A histidine on a helix of the target, an archaeal MoaD/ThiS family protein, sits where both chains of an antibody Fv reach it, offering a ring that can both pack and hydrogen-bond.

Target sequence: MRVKVSYIHIIAREIGVKEEEVEVEGNMNLKELLGLLTERHGEAFKKYVYDSDKGEVRGYAIITVNGKIIQRRNVEGVKLAEGDRVFFGIGAAGG

Starting Fv: VH: QVQLQESGPGLVKPSETLSLTCTVSGFSVTYYNLHWVRQAPGKGLEWLGVIYSKVEYDYNTPFTSRLTISVDTSKNQFSLKLSSVTAADTAVYYCARSDVGALDHWGQGTLVTVSS VL: EIVLTQSPDFQSVTPKEKVTITCRASQSVKKNLHWYQQKPDQSPKLLIKHASELMSGIPSRFSGSGSGTDFTLTINSLEAEDAATYYCQQDLGDPDTFGQGTKLEIK

Modelled complex:
């Protein structure tokens, strides 16, 4: 199945893509997608979104799925579906 | 059928605030990245800014102090406010959405003239 | 900001000819380059995204190529309805920017 991923400009600039389609397994959850994107984009994604060494979403990262904010502790519980839209941002409340 | 429609005053006085609304149908404003683009008469396209899933935004640098983009999920609308306008802000204003990095659907555009 | 420079600014073309429009970025945008067509008094219409991906419903005579800083839009047998202004756009750099436009007219 395919999901659509987009990034705020700060992340996109280091990753090298603003939006992309990602092919995922039919039963993949959001945490598994984070692992896949860490492999695909390396240190750029790890820096802003996902500490793969600890298996944790960065405290300043914002993740939405279909416009709904996903709390970082809940990423394993979010199943992905065909055509889902996932957005990665940075918490602007401090900024 | 995805549709976007701009609405607002066609005439704004200098130093006042330009305010436009984009009403959308066929999709929810909460699920897409929503953009404003303008085009001065006889000129090219100028990107103004985007709002990401109502929680994050990027604005074009010359506009960061004057521009606000906001979303009203109950009306399925998003809006543009541009403060302290001058004649240089006279343009056709477009709302648009992005789909995988490109602006795949645009409104019809609305001309806003800044004149005393 | 990333400046996109299109060439030519204007071209008068004969139907059935091959037309090439270029877009040069001031720094690499990788594949994050999109092409739009705008006819008089109309909204822009997305033709090609990510340098080379032709949008559904766009005639196959349109094609795009390039990566990094140098991009082309090709119309492989111009039709009269292709008379329009064409814009490239990048969305990798902050802000998003458009090229200045290329106006095509029919001879």
């Amino acid at each position: 199945m395919r999901v659509k991923v987009s990034y705020i400009h700060i992340i996109a600039r280091e990753i090298g893509v603003k939006e992309e389609e990602v092919e995922v397994e039919g039963n993949m959850n959001l945490k598994e997608l984070l692992g896949l994107l860490t492999e695909r984009h390396g240190e750029a994604f790890k820096k802003y979104v996902y500490d793969s060494d600890k298996g944790e979403v960065r405290g300043y990262a914002i993740i939405t799925v279909n416009g709904k904010i996903i709390q970082r502790r809940n990423v394993e519980g979010v199943k992905l579906a065909e055509g889902d839209r996932v957005f990665f941002g940075i918490g602007a409340a401090g900024g | 059928q995805v549709q976007l429609q701009e609405s607002g005053p066609g005439l704004v006085k200098p130093s006042e605030t330009l305010s436009l609304t984009c009403t959308v149908s066929g999709f929810s404003v909460t699920y897409y990245n929503l953009h404003w683009v303008r085009q001065a008469p006889g000129k090219g396209l100028e990107w103004l800014g985007v709002i990401y899933s109502k929680v994050e935004y990027d604005y074009n640098t010359p506009f960061t102090s004057r521009l606000t983009i906001s979303v009203d999920t109950s009306k399925n609308q998003f809006s543009l406010k541009l403060s302290s306008v001058t004649a240089a802000d006279t343009a056709v204003y477009y709302c648009a959405r992005s789909d995988v990095g490109a602006l795949d659907h645009w409104g019809q555009g609305t001309l806003v003239t800044v004149s005393s | 900001e990333i400046v996109l420079t299109q060439s030519p600014d204007f071209q008068s073309v004969t139907p059935k000819e091959k037309v090439t429009i270029t877009c040069r970025a001031s720094q690499s945008v990788k594949k994050n380059l999109h092409w739009y067509q705008q006819k008089p008094d109309q909204s822009p219409k997305l033709l090609i995204k990510h340098a080379s991906e032709l949008m559904s419903g766009i005639p196959s005579r349109f094609s795009g190529s390039g990566s990094g800083t140098d991009f082309t839009l090709t119309i492989n047998s111009l039709e009269a309805e292709d008379a329009a202004t064409y814009y490239c756009q990048q969305d990798l750099g902050d802000p998003d920017t458009f090229g200045q436009g290329t106006k095509l007219e029919i001879k």

That histidine is target H9; numbering runs sequentially along each chain and follows no antibody scheme. All structures and binding changes here are computed, with none measured in the lab.

## Heavy-chain 58, light-chain 92

How does heavy-chain D58→L / light-chain L92→F affect binding? The aspartate hydrogen-bonds to target H9, and the leucine lies against target A12, R13, G16 and V17.

Prediction: Unfavourably; binding suffers. The mutant has no reliable pose. Lost hydrogen bonds or crowding by the new ring could be responsible.

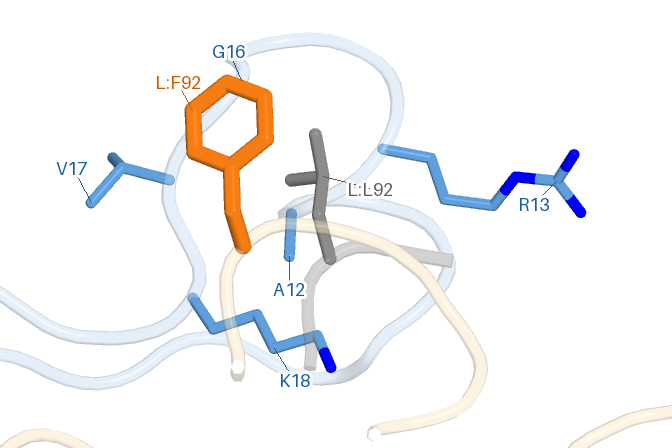
Light-chain L92→F beside target A12, R13, G16 and V17, with the old side chain gray, the new one orange and target residues blue. In every panel, a dashed line is a polar contact in that particular model; the discussion ignores those that don't recur across predictions.

## Heavy-chain 31, light-chain 94

Would you expect heavy-chain Y31→G / light-chain D94→I to loosen the binder's hold? The tyrosine rests on target N66, the aspartate on target H9.

Prediction: No, the hold tightens, and both mutations are kept. The glycine backbone hydrogen-bonds to target R85, while isoleucine still contacts H9, which gains a bond from heavy-chain Y52. The added bonds may explain the gain, though this mutant isolates neither mutation.

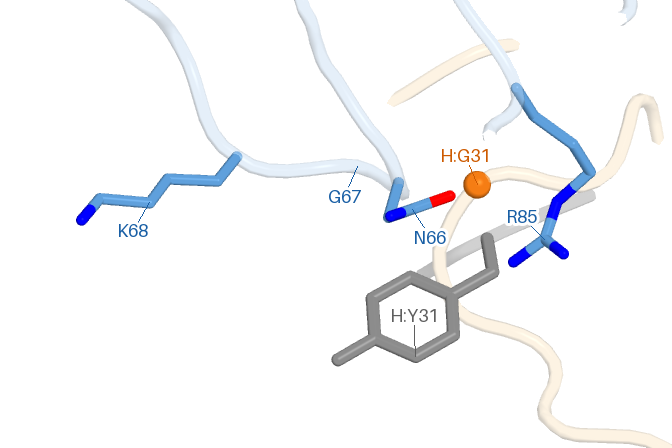
Heavy-chain Y31→G near target N66, G67 and R85.

## Heavy-chain 33 and 100

How would you rate heavy-chain N33→L / V100→Y? The asparagine hydrogen-bonds to target S6 and E19, and the valine meets target K4 and E20.

Prediction: Very harmful, most likely. No dependable complex emerges. Leucine cannot make the asparagine's bonds, and tyrosine may be too large beside the target's strands.

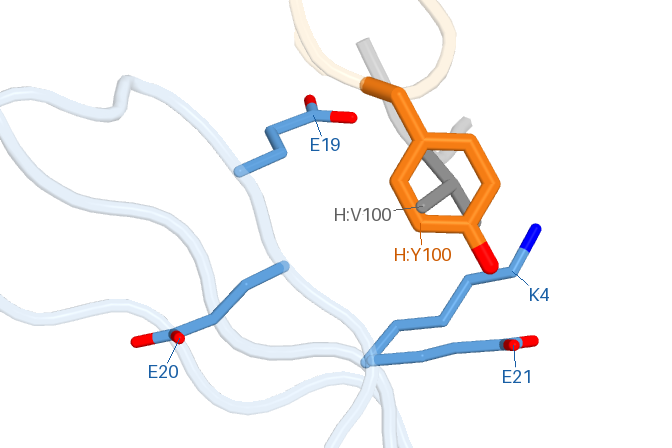
Heavy-chain V100→Y near target K4, E19, E20 and E21.

## Light-chain 91 and 92

Is light-chain D91→A / L92→G an improvement on the best design so far? The aspartate contacts target K18 and bonds through its backbone to target H9; the leucine covers target A12, R13, G16 and V17.

Prediction: No, a long step backward. The binder's placement becomes uncertain, perhaps because trimming two neighbouring side chains removes too much packing surface.

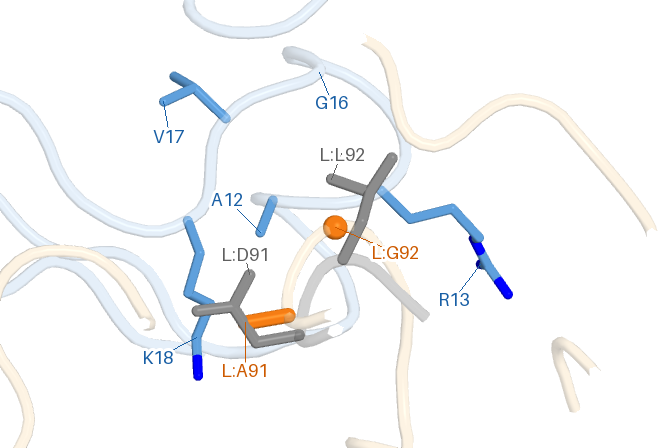
Light-chain D91→A / L92→G laid onto the earlier pose, near target A12, R13, V17 and K18.

## Heavy-chain 100, light-chain 92

Plainly, does heavy-chain V100→W / light-chain L92→E help or harm binding? The valine touches target K4 and E20, the leucine the patch around target A12 and V17.

Prediction: It harms binding greatly, leaving no trustworthy pose. Tryptophan may crowd the site, and glutamate may bury a charge where a nonpolar side chain fits.

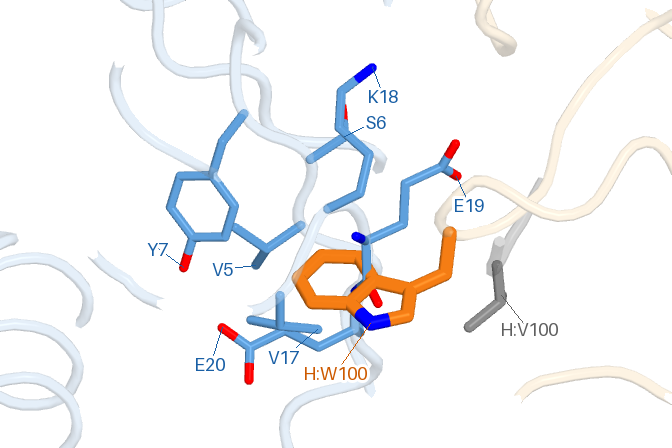
Heavy-chain V100→W laid onto the earlier pose, near target S6, K18, E19 and E20.

## Phenylalanine at heavy-chain 52

Does heavy-chain Y52→F damage the interface? The tyrosine nestles among target I8, K18 and F87 and hydrogen-bonds to target H9 and K18.

Prediction: Yes, binding likely suffers badly. The mutant cannot be placed with confidence. Since only the hydroxyl is removed, its hydrogen bonds appear central.

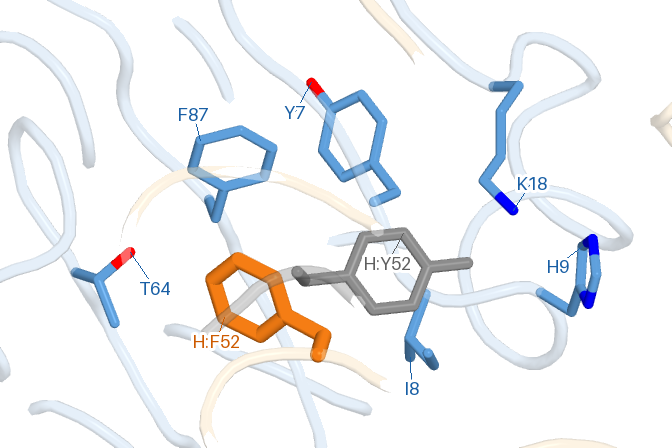
Heavy-chain Y52→F among target I8, H9, K18 and F87.

## Leucine at heavy-chain 52

What is the effect of heavy-chain Y52→L? It replaces the same tyrosine, in contact with target I8, H9, K18 and F87.

Prediction: Very unfavourable; binding falls sharply. Again no pose is convincing. Leucine lacks both ring and hydroxyl, which supports the idea that hydrophobic contact alone is insufficient here.

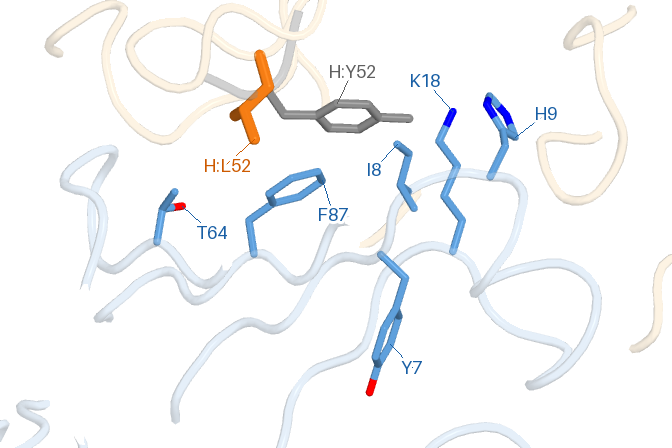
Heavy-chain Y52→L among target I8, H9, K18 and F87.

## Heavy-chain 30

Would heavy-chain T30→S loosen the hold on the target? The threonine leans on G67 in a target loop.

Prediction: No, it tightens, and serine is carried forward. It only grazes target N66 and G67, but heavy-chain V55 gains contacts with target T64, I69 and F87. Removing a methyl group may let the neighbouring binder loop settle closer.

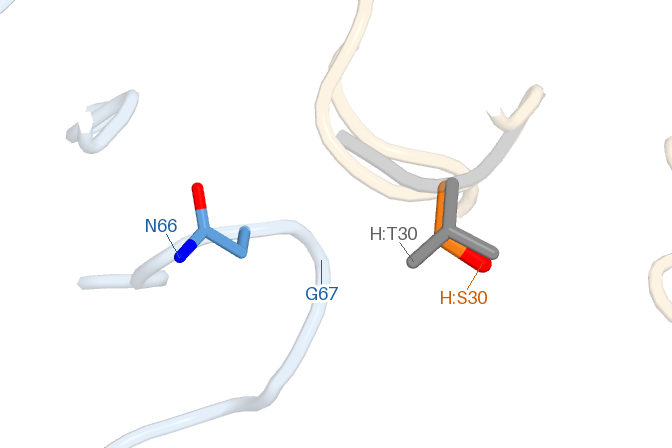
Heavy-chain T30→S beside target N66 and G67.

## Light-chain 32

How does light-chain N32→A rate as a modification? The asparagine hydrogen-bonds to the backbone of target G16 and K18.

Prediction: Severely harmful, most likely. The complex has no well-defined arrangement. Alanine cannot supply those bonds, which probably hold the light chain against this target loop.

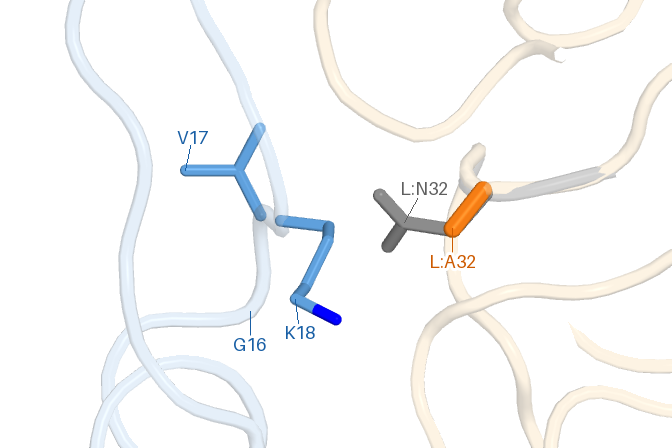
Light-chain N32→A laid onto the earlier pose, beside target G16, V17 and K18.

## Light-chain 92

Does light-chain L92→W improve on the best design so far? The leucine spans A12 and R13 of the target's helix and G16 and V17 of the following loop.

Prediction: No, it is a large step backward, with no credible pose. Tryptophan is also hydrophobic, so size or shape is the likely problem.

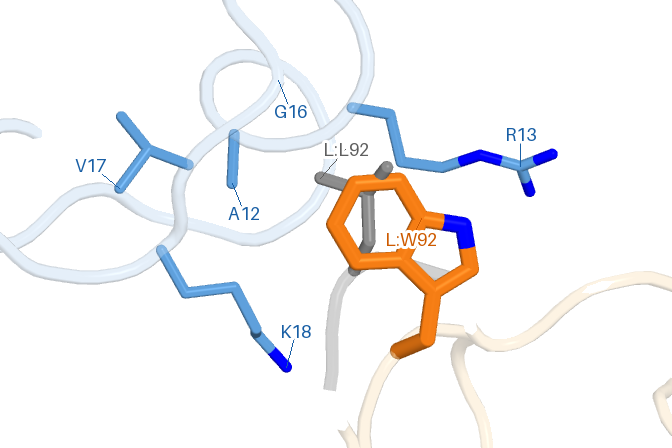
Light-chain L92→W beside target A12, R13, G16 and V17.

## Heavy-chain 32

Does heavy-chain Y32→S help or harm? The tyrosine lies against target R85.

Prediction: It harms binding considerably. Serine scarcely reaches the arginine, and hydrogen bonds from heavy-chain Y52 to target H9 and heavy-chain S53 to target T64 disappear. The ring probably gives arginine a broad surface to rest on and steadies nearby contacts.

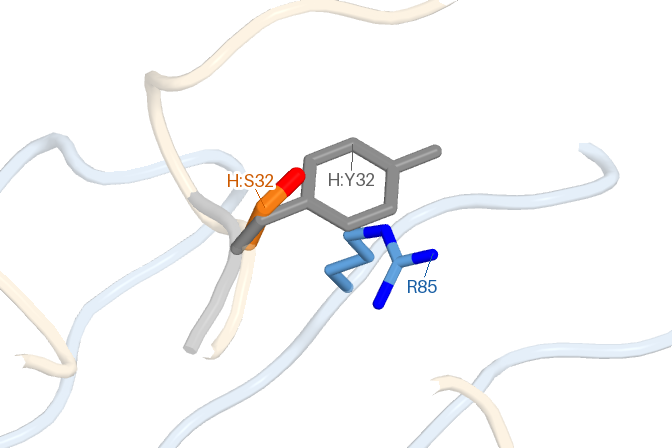
Heavy-chain Y32→S beside target R85.

## Heavy-chain 54

Can you tell whether heavy-chain K54→G damages the interface? The lysine just brushes target G67.

Prediction: No damage; it likely benefits binding and is kept. Glycine makes no lasting target contact, and a backbone bond from heavy-chain S98 to target R85 is lost, so the contacts do not explain the gain. Glycine might ease the loop's turn.

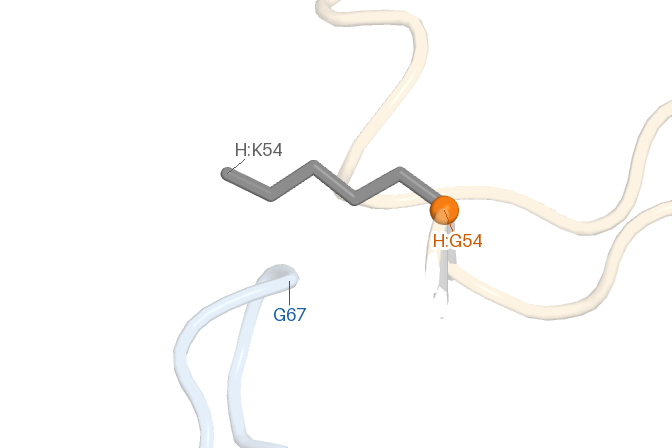
Heavy-chain K54→G near target G67.

## Light-chain 94

How would you characterise light-chain I94→D? It restores the starting residue in place of an isoleucine that contacts target H9.

Prediction: Neutral; binding is essentially unaltered, and isoleucine stays. Aspartate also contacts H9, although light-chain H50 loses a bond to the backbone of target E19. This tolerance suggests that heavy-chain Y31→G mattered more in the earlier pair.

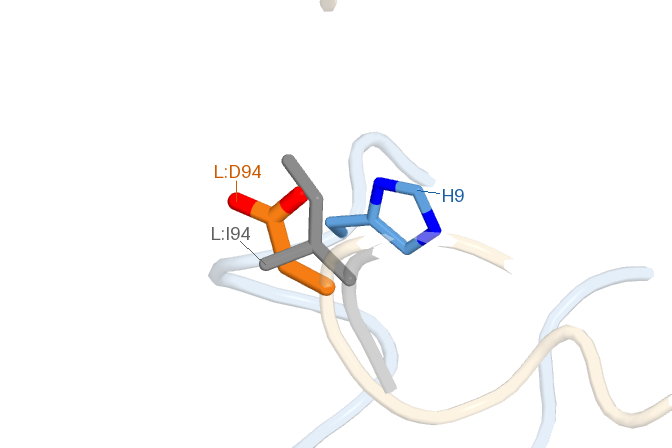
Light-chain I94→D beside target H9.

## Heavy-chain 33, light-chain 93

Would you expect heavy-chain N33→S / light-chain G93→K to loosen the hold? The asparagine hydrogen-bonds to target S6, and the glycine skims target H9.

Prediction: Yes, it loosens greatly. Neither new residue keeps a stable target contact, and heavy-chain Y52 loses its bond to target K18. Serine may be too short, lysine may distort its loop, or both.

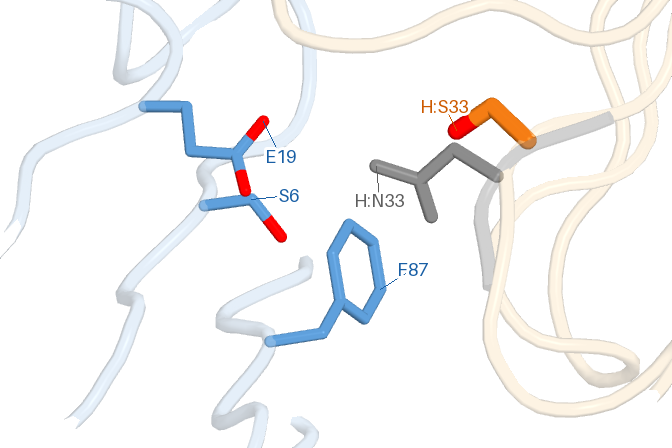
Heavy-chain N33→S near target S6, E19 and F87.

## Light-chain 93

How would you rate light-chain G93→S? The glycine makes only glancing contact with target H9.

Prediction: Very harmful, most likely. Serine finds no steady target partner. Light-chain N32 and H50 lose bonds to the backbone of target K18 and E19, and light-chain L92 leaves target A12. The loop may need a conformation that suits glycine.

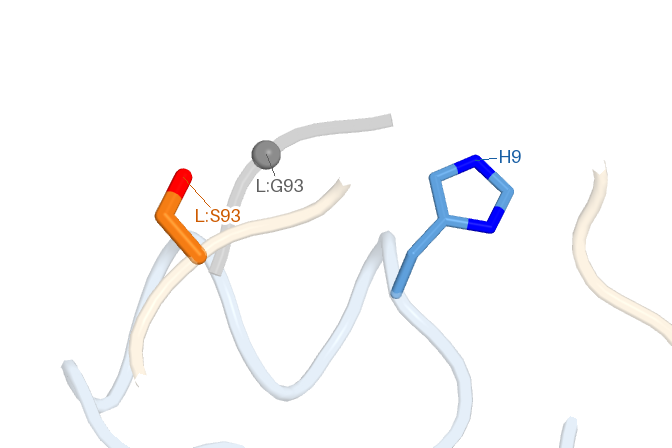
Light-chain G93→S near target H9.

## Heavy-chain 32, light-chain 96

Is heavy-chain Y32→N / light-chain D96→P better than the best design so far? The tyrosine contacts target R85, and the aspartate hydrogen-bonds to target H9.

Prediction: No, a major step backward. Asparagine hardly meets R85, while proline gives up the H9 bond and merely brushes target K18. Light-chain I94 gains contact with target A12 and R13, apparently too little to compensate.

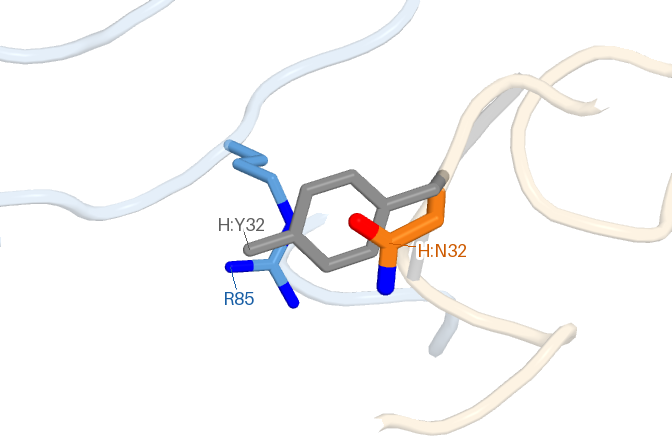
Heavy-chain Y32→N beside target R85.

## Heavy-chain 57 and 102

Put plainly, does heavy-chain Y57→T / A102→G help or harm binding? Neither original residue touches the target consistently.

Prediction: It helps greatly, and both mutations are kept. Threonine still has no steady contact, and glycine only skims target E19. Heavy-chain D99 gains a backbone bond to target R85, but other bonds are lost and light-chain D91 nears the like-charged target E19. The contacts do not account for so large a gain; a better fit of the loops is one possibility.

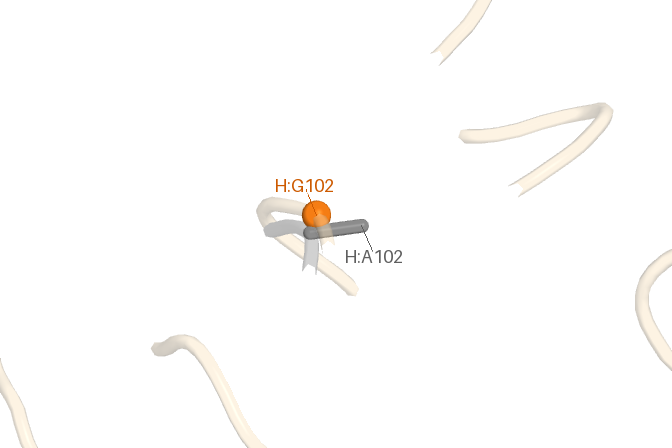
Heavy-chain A102→G, with no target residue close enough to be drawn.

## Heavy-chain 101, light-chain 93

Does heavy-chain G101→Y / light-chain G93→Y damage the interface? The first glycine bonds through its backbone to target E19; the second lightly touches target H9.

Prediction: Yes, binding likely suffers heavily. The heavy-chain tyrosine only grazes E19, and the light-chain one has no stable contact. Heavy-chain N33 loses its bond to target S6, and heavy-chain W47 and Y52 each lose a contact with H9. Either ring could be pushing the surfaces apart.

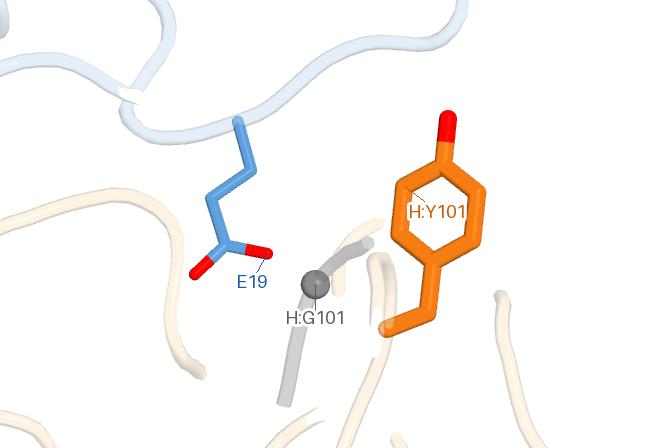
Heavy-chain G101→Y beside target E19.

## Which design ranks highest?

The best design carries heavy-chain T30→S / Y31→G / K54→G / Y57→T / A102→G and light-chain D94→I. Its interface is confidently modelled, and its predicted binding is far better than the starting Fv's.

Final Fv: VH: QVQLQESGPGLVKPSETLSLTCTVSGFSVSGYNLHWVRQAPGKGLEWLGVIYSGVETDYNTPFTSRLTISVDTSKNQFSLKLSSVTAADTAVYYCARSDVGGLDHWGQGTLVTVSS VL: EIVLTQSPDFQSVTPKEKVTITCRASQSVKKNLHWYQQKPDQSPKLLIKHASELMSGIPSRFSGSGSGTDFTLTINSLEAEDAATYYCQQDLGIPDTFGQGTKLEIK

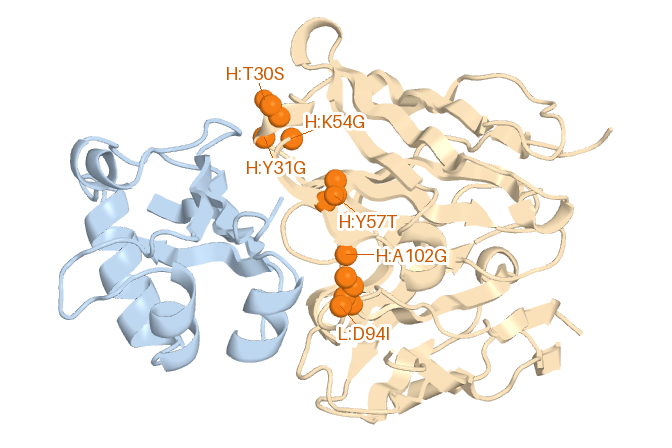
The whole final complex, with the target pale blue, the binder pale orange and side chains that differ from the start as orange spheres.

## What does this target want from a binder?

The predictions favor hydrogen-bonding partners around target H9: tyrosine at heavy-chain 52, hydroxyl included, with aspartates at heavy-chain 58 and light-chain 96, though those two are varied only in pairs. On the target's helix and adjoining loop, they favor leucine at light-chain 92 for packing and asparagine at light-chain 32 for bonds to the backbone.

Along the target's strands, they favor a tyrosine ring at heavy-chain 32 against target R85. Heavy-chain D99, never varied, forms modelled salt bridges with target K4 and R85. Paired mutants also point, less firmly, to polar N33, compact V100 and tiny G101 on the heavy chain near target E19.

At the interface's margins, the predictions lean toward smaller heavy-chain residues, which appear in every improved mutant, while light-chain 94 accepts isoleucine or aspartate. They advise against stripping hydrogen-bonding groups from the centre, replacing the glycine at light-chain 93, or putting large rings at light-chain 92 and probably at heavy-chain 100 and 101.